# Designing a minibinder against bacterial proline iminopeptidase

Target, bacterial proline iminopeptidase: MFAGIEPYTSGFLSVGEGNEIYWEVSGNPKGKPALYLHGGPGGGISGGYRKHFDPAKFMIVSFEQRGCGRSRPGVGDADFDLSTNTTQHLIADIEKLREHLGVKDWLLYGASWGTTLALAYAIAHPDRVRGIILAAVTTTSAEDVKWLVEDMGRIFPEAWEKFAQASGAQTGERIIDAYYRKLISFDKAVRDQAALDWCAWEDVHISLKPDYQPDPMFKDLKFAVPFATLVVHYWRSAAFLGDSIRKDLGRITHIPAVLIHGRRDISSPMSTPYQLHKAWPGSKFVVIEEEGHGGKIMGNEISKAVTLLTIN

Starting minibinder: MEDVSKEEVRNAIGALNGLKADVGDSDPELFEEIDEKREEAKAILKGDAKNAKSILKEIIDFIFKR

Structure prediction before any mutation:
């Protein structure tokens, strides 16, 4: 991994529906373009992604997806509109950013939710993608959402019972829909508590590693409320994608790809990247037996994947 | 006369925002009704609304019926 760098330029881009996205560029303005897609949704960017790219060789791009981080409006702002916050809107935003920066195509790197977005974007614009790196892979399918929100209670029954009870889900109602109802409540105390309850569940299932430590951001309401709101909004609707990633994968199977996944990642079942790899003859599948949803070994494998895919 | 609470108006906008997204394409007439009430609430926040107090009450009643 390379030394940490700061962006040499950044700005705000108007992308429609009243949204301005924060974007940043690091490394070499004449280098090969690479785009990092952050997780959550609603996680924002922290800069660690830049360390995977040789700053002498890459034009390293990222942006904060609608409703989070420095992008405007944010969840809670008067002009914020969840109805214009969908995967299709984010795909259009990526294209507006690409055109704004004069980029013809790029190497994609997606992490967690960012892997869903990377896949959806590449399927929509296969001619804009030179290579794909997916780390901690999910397609945000209805099956994976059901696993995460409902079925995983068989592994973590004590924590899941608290999570489920806190949702206030009625008979026949999905827990995630009950959380959505609370997260959009008129009552701020209801919204705040629902965000904390959702994020407490995130801390439970993200890693099977014994030494996992809770993420302190999940107790910070300024982060937790926008994050939980965006996550539930996307996940309850299967990222607004239906079955399209599985159905349309053939549009991108000619693109070189590396899929990197931790065995101990219970949030994102290993079966998802395995099935993608099986359907993607040119892809490389890297299993990390020691890790869950991220880690040092995954970071090293991402850097190796950048080097592997740079030749093309 | 009592002024409307700006915090209460922001809470109303937030709730309408979430209801609008929940409805989506499934009920175009309801979607537009929610969006109209959202715009009314935004006008209250800007100080542009005549009869802000009664409009806000109607908006809150609408929210709690959903």
């Amino acid at each position: 991994m390379f030394a940490g760098i700061e962006p040499y330029t950044s700005g705000f881009l108007s992308v429609g529906e009243g949204n301005e996205i924060y974007w940043e560029v690091s490394g070499n303005p004449k280098g090969k373009p690479a785009l990092y897609l952050h997780g959550g949704p609603g996680g924002g960017i922290s800069g660690g992604y830049r360390k995977h790219f040789d700053p002498a060789k890459f034009m390293i791009v990222s942006f904060e997806q609608r409703g989070c981080g420095r992008s405007r409006p944010g969840v809670g702002d008067a002009d914020f509109d969840l109805s214009t916050n969908t995967t299709q809107h984010l795909i259009a935003d990526i294209e507006k950013l690409r055109e704004h920066l004069g980029v013809k195509d790029w190497l994609l790197y997606g992490a967690s939710w960012g892997t869903t977005l990377a896949l959806a974007y590449a399927i929509a614009h296969p001619d804009r993608v030179r290579g794909i790196i997916l780390a901690a892979v999910t397609t945000t399918s209805a099956e994976d959402v059901k696993w995460l929100v409902e079925d995983m209670g068989r592994i973590f029954p004590e924590a899941w019972e608290k999570f489920a009870q806190a949702s206030g889900a009625q008979t026949g109602e999905r827990i995630i829909d009950a959380y959505y109802r609370k997260l959009i409540s008129f009552d701020k105390a209801v919204r705040d508590q629902a965000a904390l309850d959702w994020c407490a569940w995130e801390d439970v299932h993200i890693s099977l590693k014994p030494d996992y430590q809770p993420d302190p951001m999940f107790k910070d309401l300024k982060f937790a409320v926008p994050f939980a709101t965006l996550v539930v909004h996307y996940w309850r609707s299967a990222a607004f994608l239906g079955d399209s990633i599985r159905k349309d994968l053939g549009r991108i199977t000619h693109i070189p790809a590396v899929l990197i996944h931790g065995r101990r990642d219970i949030s994102s079942p290993m079966s998802t990247p395995y099935q993608l790899h099986k359907a993607w003859p040119g892809s490389k599948f890297v299993v990390i037996e020691e890790e869950g949803h991220g880690g040092k070994i995954m970071g090293n494998e991402i850097s190796k994947a950048v080097t592997l895919l740079t030749i093309n | 006369m009592e002024d409307v609470s700006k915090e209460e108006v922001r809470n109303a906008i937030g709730a309408l925002n979430g209801l609008k997204a929940d409805v989506g394409d499934s009920d175009p007439e309801l979607f537009e009704e929610i969006d109209e009430k959202r715009e009314e609430a935004k006008a209250i926040l800007k100080g542009d609304a005549k009869n802000a107090k009664s409009i806000l009450k109607e908006i809150i009643d609408f929210i709690f019926k959903r």

Every structure and binding outcome described here comes from computation, and none from experimental measurement.

## Trial 1: Asp22 to Glu

Mutating Asp22 to Glu, in the binder's first helix, sends computed binding far down. In the parent, meaning the best design so far, Asp22 rests against target Tyr180 and forms a salt bridge with target Arg236. The variant cannot be placed reliably on the target. Glutamate keeps the charge but adds a methylene group, which suggests that reach matters here. The starting design remains the parent.

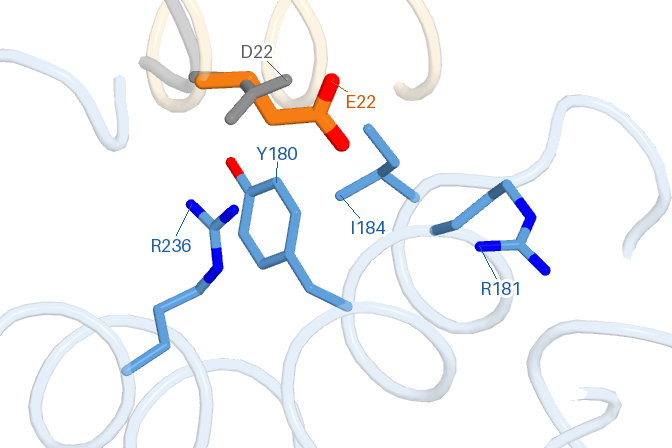
Binder Asp22 to Glu laid onto the parent's pose, with the old side chain gray, the new one orange, and target Tyr180, Arg181, Ile184 and Arg236 blue. Here and below, any dashes link polar atoms that lie close in one sampled model; the text follows the consensus of the predictions, so the two can differ.

## Trial 2: Asn11 to Asp

With Asn11 to Asp, also in helix 1, the binder is predicted to bind far more weakly. The parent's asparagine lies against target Phe186 and hydrogen-bonds to target Arg191, whereas the variant has no dependable binding mode. Aspartate might seem a natural partner for arginine, but it lacks the amide's hydrogen-bond donor, and its charge may be costly beside an aromatic ring. Asn11 stays.

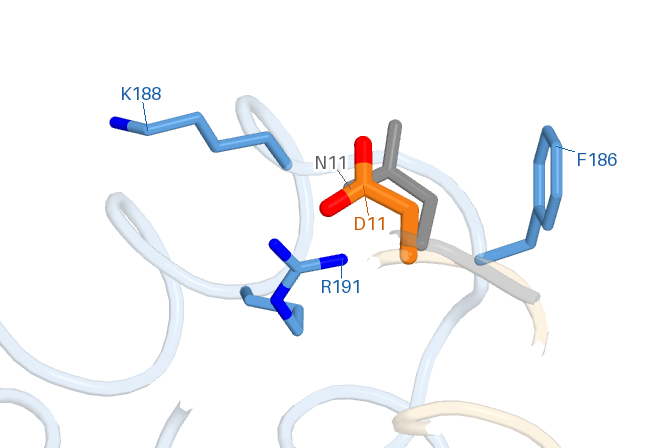
Binder Asn11 to Asp on the parent's pose, near target Phe186, Lys188 and Arg191.

## Trial 3: Asp22 to Pro

Computed binding drops steeply for binder Asp22 to Pro. The mutation removes the side chain that meets target Tyr180 and Arg236, and no trustworthy complex emerges. Proline cannot form a salt bridge and has no backbone NH to support helix 1, so both pairing and local shape may suffer. The mutation is discarded.

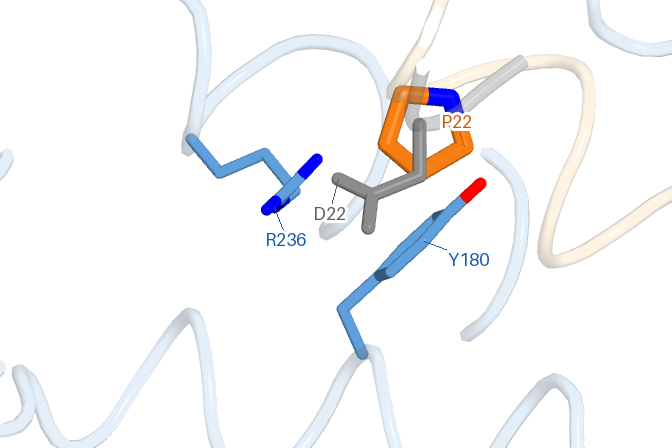
Binder Asp22 to Pro overlaid on the parent's pose, with target Tyr180 and Arg236.

## Trial 4: Ile60 to Asp

In the binder's third helix, Ile60 to Asp lowers computed binding. Isoleucine offers a nonpolar surface to target Phe186; with aspartate, the binder's placement becomes uncertain. A carboxylate is expensive to remove from water, and a phenyl ring probably gives little in return. The parent keeps Ile60.

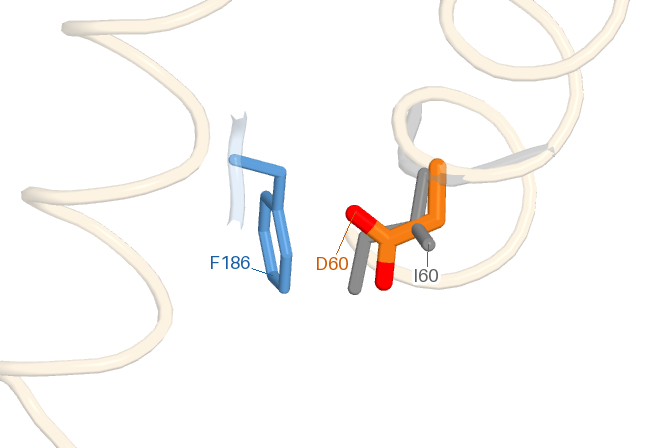
Binder Ile60 to Asp beside target Phe186, shown in the parent's pose.

## Trial 5: Ala12 to Ser

The helix 1 variant Ala12 to Ser is predicted to bind much more weakly and is set aside. The parent's alanine methyl touches target Phe186, but the serine variant yields no reliable arrangement to inspect. Serine adds only a hydroxyl, so this spot may be sensitive to polarity, to extra volume, or to serine's lower preference for helices.

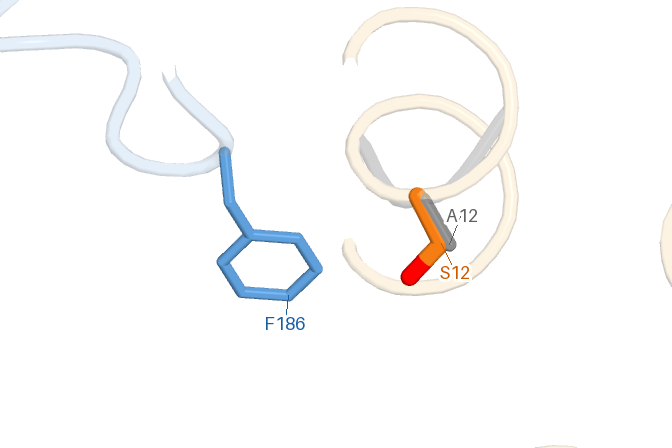
Binder Ala12 to Ser laid onto the parent's pose next to target Phe186.

## Trial 6: Ala15 to Val

Computed binding goes down with Ala15 to Val in helix 1. Alanine contacts target Phe186, and valine reaches target Ser185 as well. Elsewhere, however, binder Ala12 loses touch with target Phe186, and binder Leu19 with target Ile184. The branched side chain may nudge the helix away without adding an interaction that repays the shift. Valine is not carried forward.

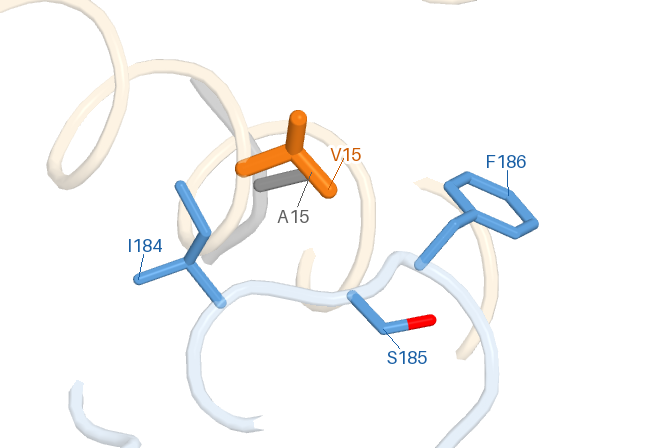
Binder Ala15 to Val with target Ile184, Ser185 and Phe186.

## Trial 7: Lys42 to Pro

Lys42 to Pro, in the binder's second helix, brings a large fall in computed binding. The parent's lysine forms a salt bridge with Asp79 in a target loop, while the variant's position on the target is unresolved. Proline both removes the charge and tends to disrupt helices, and this trial cannot separate those effects. Lys42 is retained.

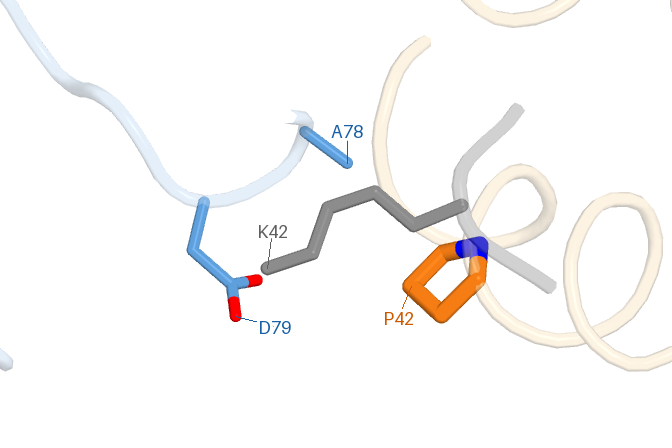
Binder Lys42 to Pro on the parent's pose, near target Ala78 and Asp79.

## Trial 8: Ala12 to Phe

A binder carrying Ala12 to Phe is predicted to bind far more weakly. One could imagine the new ring stacking on target Phe186, which the alanine already touches, but no convincing complex is found. Since a small polar replacement and a large nonpolar one both fare badly, the simplest inference is that there is room for little beyond a methyl group. Alanine stays.

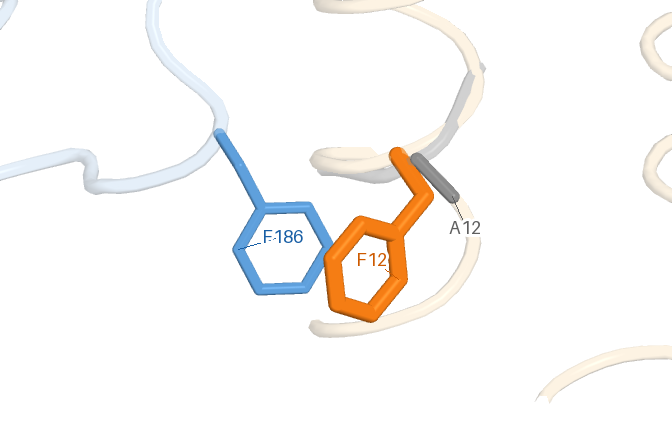
Binder Ala12 to Phe overlaid on the parent's pose beside target Phe186.

## Trial 9: Phe31 to Met

Changing Phe31 to Met in helix 2 takes computed binding down. Phenylalanine sits against target Ser83. Methionine makes no lasting contact with the target, and the binder adopts a different pose. Both residues are hydrophobic, so the ring's rigid shape may be what helps hold the original orientation. The parent is unchanged.

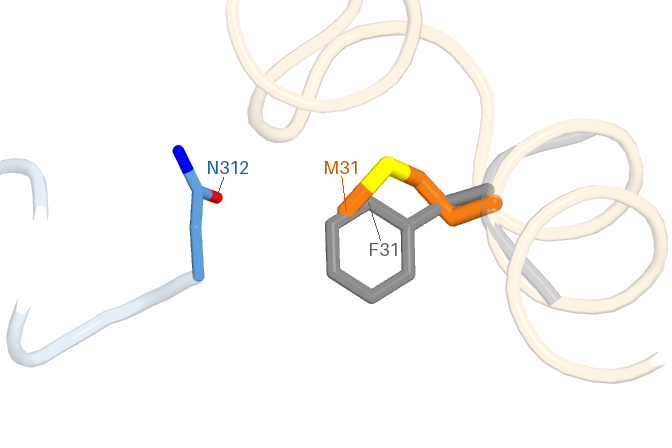
Binder Phe31 to Met, with the old binder laid onto the new pose and target Asn312 drawn.

## Trial 10: Ala21 to Lys

For Ala21 to Lys in helix 1, computed binding goes down sharply. The parent's alanine nestles against target Leu82 and Ser83, and the lysine variant cannot be positioned with confidence. A long, charged side chain probably has trouble fitting where a methyl group lets the helix approach the target loop closely. The mutation is dropped.

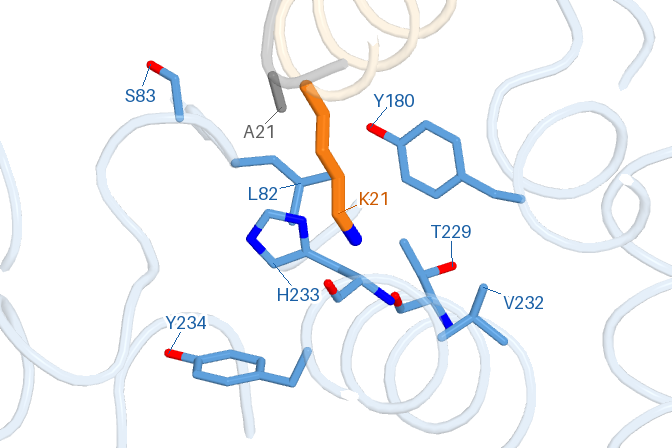
Binder Ala21 to Lys on the parent's pose, among target residues including Leu82, Ser83, Tyr180 and His233.

## Trial 11: Asn17 to Lys

Much weaker binding is predicted for Asn17 to Lys, again in helix 1. Asparagine hydrogen-bonds to the backbone of target Phe80 and Leu82 while leaning on target Asp81. Lysine could in principle pair with that aspartate, yet the variant has no well-defined bound position. A short amide, able to donate and accept hydrogen bonds, seems better matched to this loop, and Asn17 is kept.

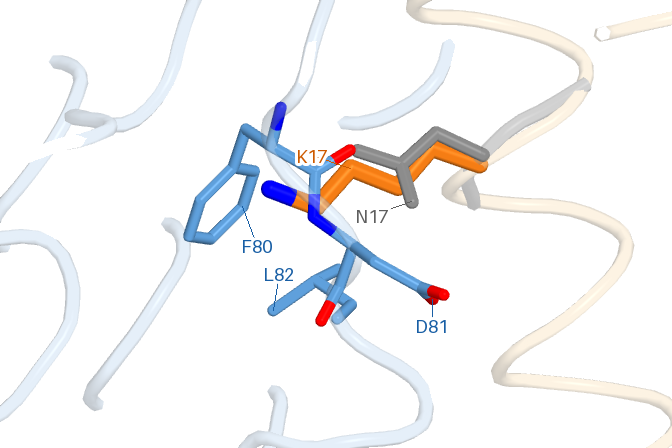
Binder Asn17 to Lys laid onto the parent's pose, with target Phe80, Asp81 and Leu82.

## Trial 12: Glu7 to Lys

Glu7 to Lys, early in helix 1, greatly reduces computed binding. The parent's glutamate only grazes target Lys188, yet the variant's placement is unreliable. So slight a contact does not explain so large a loss, although reversing the charge could introduce repulsion from that lysine. Glu7 remains.

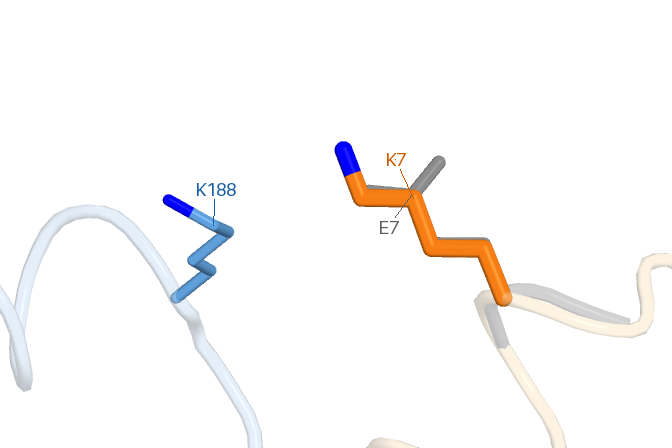
Binder Glu7 to Lys near target Lys188, shown in the parent's pose.

## Trial 13: Phe64 to His

After the mutation Phe64 to His in helix 3, the binder is predicted to bind much more weakly. Its phenylalanine normally lies against target Phe186, and with histidine no dependable complex is obtained. Histidine is aromatic too, but smaller and more polar, which suggests that this contact needs a broad hydrophobic surface. The parent keeps Phe64.

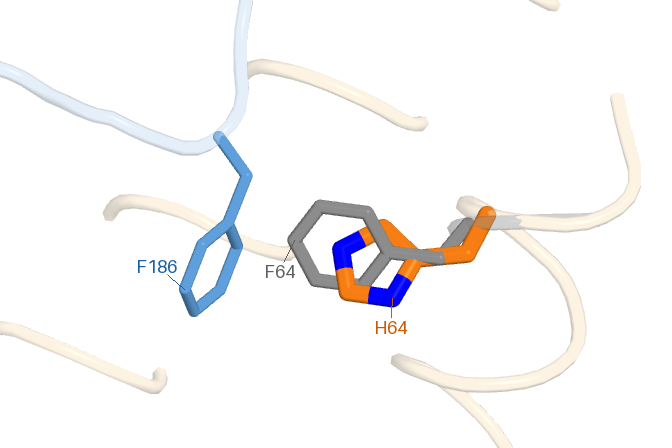
Binder Phe64 to His with target Phe186.

## Trial 14: Arg38 to Glu

Computed binding declines with Arg38 to Glu in helix 2. Arginine hydrogen-bonds to the backbone of target Phe80 and rests on target Asp81, whereas glutamate merely brushes Phe80. Binder Asn17 gains a hydrogen bond to target Asp81, but binder Phe31 leaves target Ser83, and binder Lys42 loses its salt bridge to target Asp79. The acidic loop plausibly repels glutamate, loosening the hold of helix 2. The starting design is still the parent.

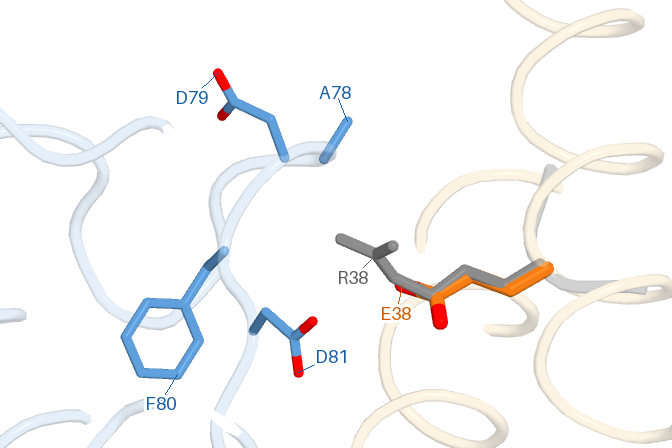
Binder Arg38 to Glu alongside target Ala78, Asp79, Phe80 and Asp81.

## Trial 15: Ala15 to Thr

With Ala15 to Thr in helix 1, the binder is predicted to bind more tightly. Where alanine simply touches target Phe186, threonine hydrogen-bonds to the backbone of target Ile184, Ser185 and Phe186 and also lies against Ile184.

Compare valine in trial 6, which has nearly the same shape but a methyl in place of the hydroxyl. Their opposite outcomes suggest that the gain comes from the hydroxyl finding backbone partners, since bulk alone does not help. The Thr15 variant becomes the parent.

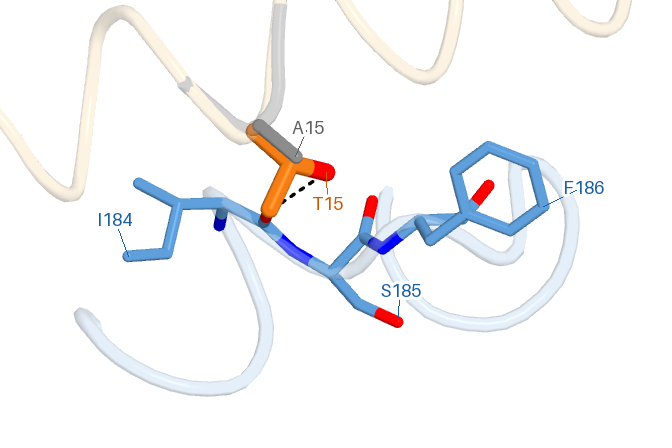
Binder Ala15 to Thr with target Ile184, Ser185 and Phe186.

## Trial 16: Gly14 to Ile

Computed binding goes up when Gly14 to Ile is made in helix 1 of the new parent. Glycine has no persistent contact with the target, while isoleucine settles against target Arg191. Although charged at its tip, arginine has a hydrocarbon stem that can accept nonpolar packing. Replacing flexible glycine may also steady the helix. The parent now carries both Ile14 and Thr15.

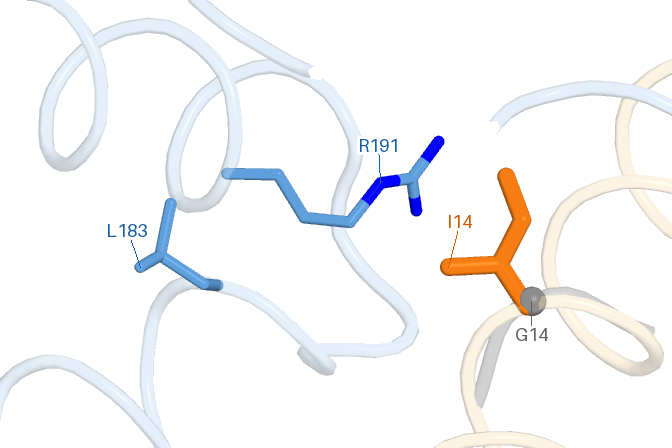
Binder Gly14 to Ile near target Leu183 and Arg191.

## Trial 17: Lys20 to Ile

The helix 1 variant Lys20 to Ile is predicted to bind far more weakly than this parent. Lysine forms a salt bridge with target Asp81 and lies along target Ser83; isoleucine only skims Ser83.

The effects spread. Binder Asn11 loses a hydrogen bond to the backbone of target Phe186, and binder Phe31 parts from target Ser83. Binder Arg10 and Ile63 pick up contacts with target Ala78 and Phe186, respectively, and binder Asp35 no longer sits close to the like charge of target Asp81. These apparent benefits do not compensate, which suggests that the lysine helps anchor the binder to the loop. Lys20 stays.

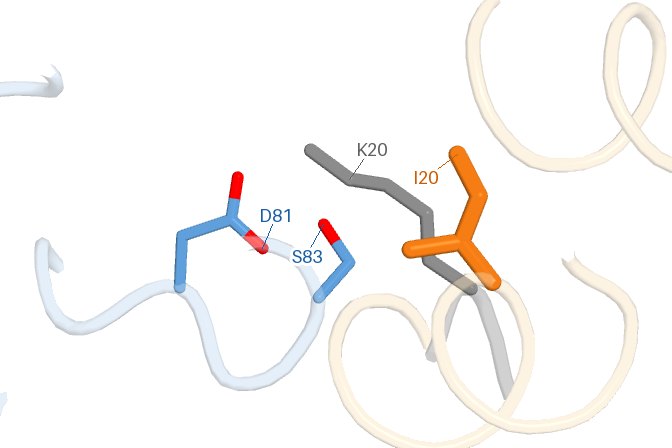
Binder Lys20 to Ile with target Asp81 and Ser83.

## The final design

The best design is the one from trial 16, which combines Ala15 to Thr with Gly14 to Ile. It is predicted to bind far more tightly than the starting design, and its interface is modelled with confidence.

Final sequence: MEDVSKEEVRNAIITLNGLKADVGDSDPELFEEIDEKREEAKAILKGDAKNAKSILKEIIDFIFKR

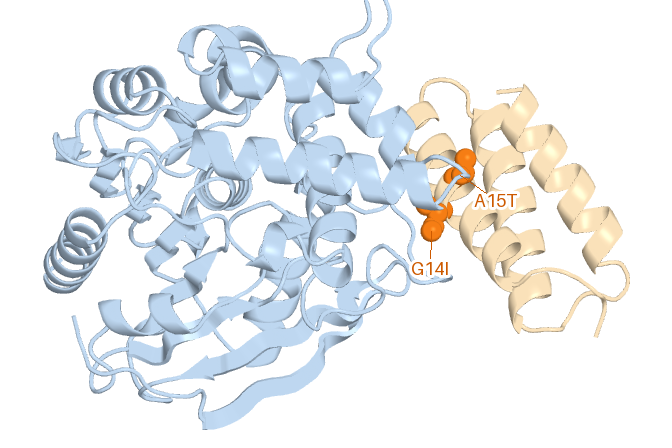
The whole final complex, with the target pale blue, the binder pale orange, and the changed side chains, Ile14 and Thr15, as orange spheres.

## What this target wants from a binder

Around target Phe186, the predictions favor nonpolar side chains of the appropriate size: a small Ala12 and the larger Ile60 and Phe64 on the binder. Next to them, they favor a hydroxyl at binder position 15 to meet the backbone of target residues 184 to 186, with the neutral amide of binder Asn11 and the hydrophobic binder Ile14 facing target Arg191.

Along the target's acidic loop, from Ala78 to Ser83, the favored binder residues are the positively charged Lys20, Arg38 and Lys42, together with Asn17 for backbone hydrogen bonding, a compact Ala21 and an aromatic Phe31. At target Tyr180 and Arg236, the short carboxylate of binder Asp22 is preferred.

The predictions argue against proline at helical contact positions, polar replacements for the hydrophobic residues at binder positions 12, 60 and 64, and extra bulk at positions 12, 21 and 22. They also disfavor removing the positive charges that face the loop, or reversing the charge of binder Glu7. Similar residues are not interchangeable here: aspartate for binder Asn11, glutamate for Asp22 and valine rather than threonine at position 15 all give weaker computed binding.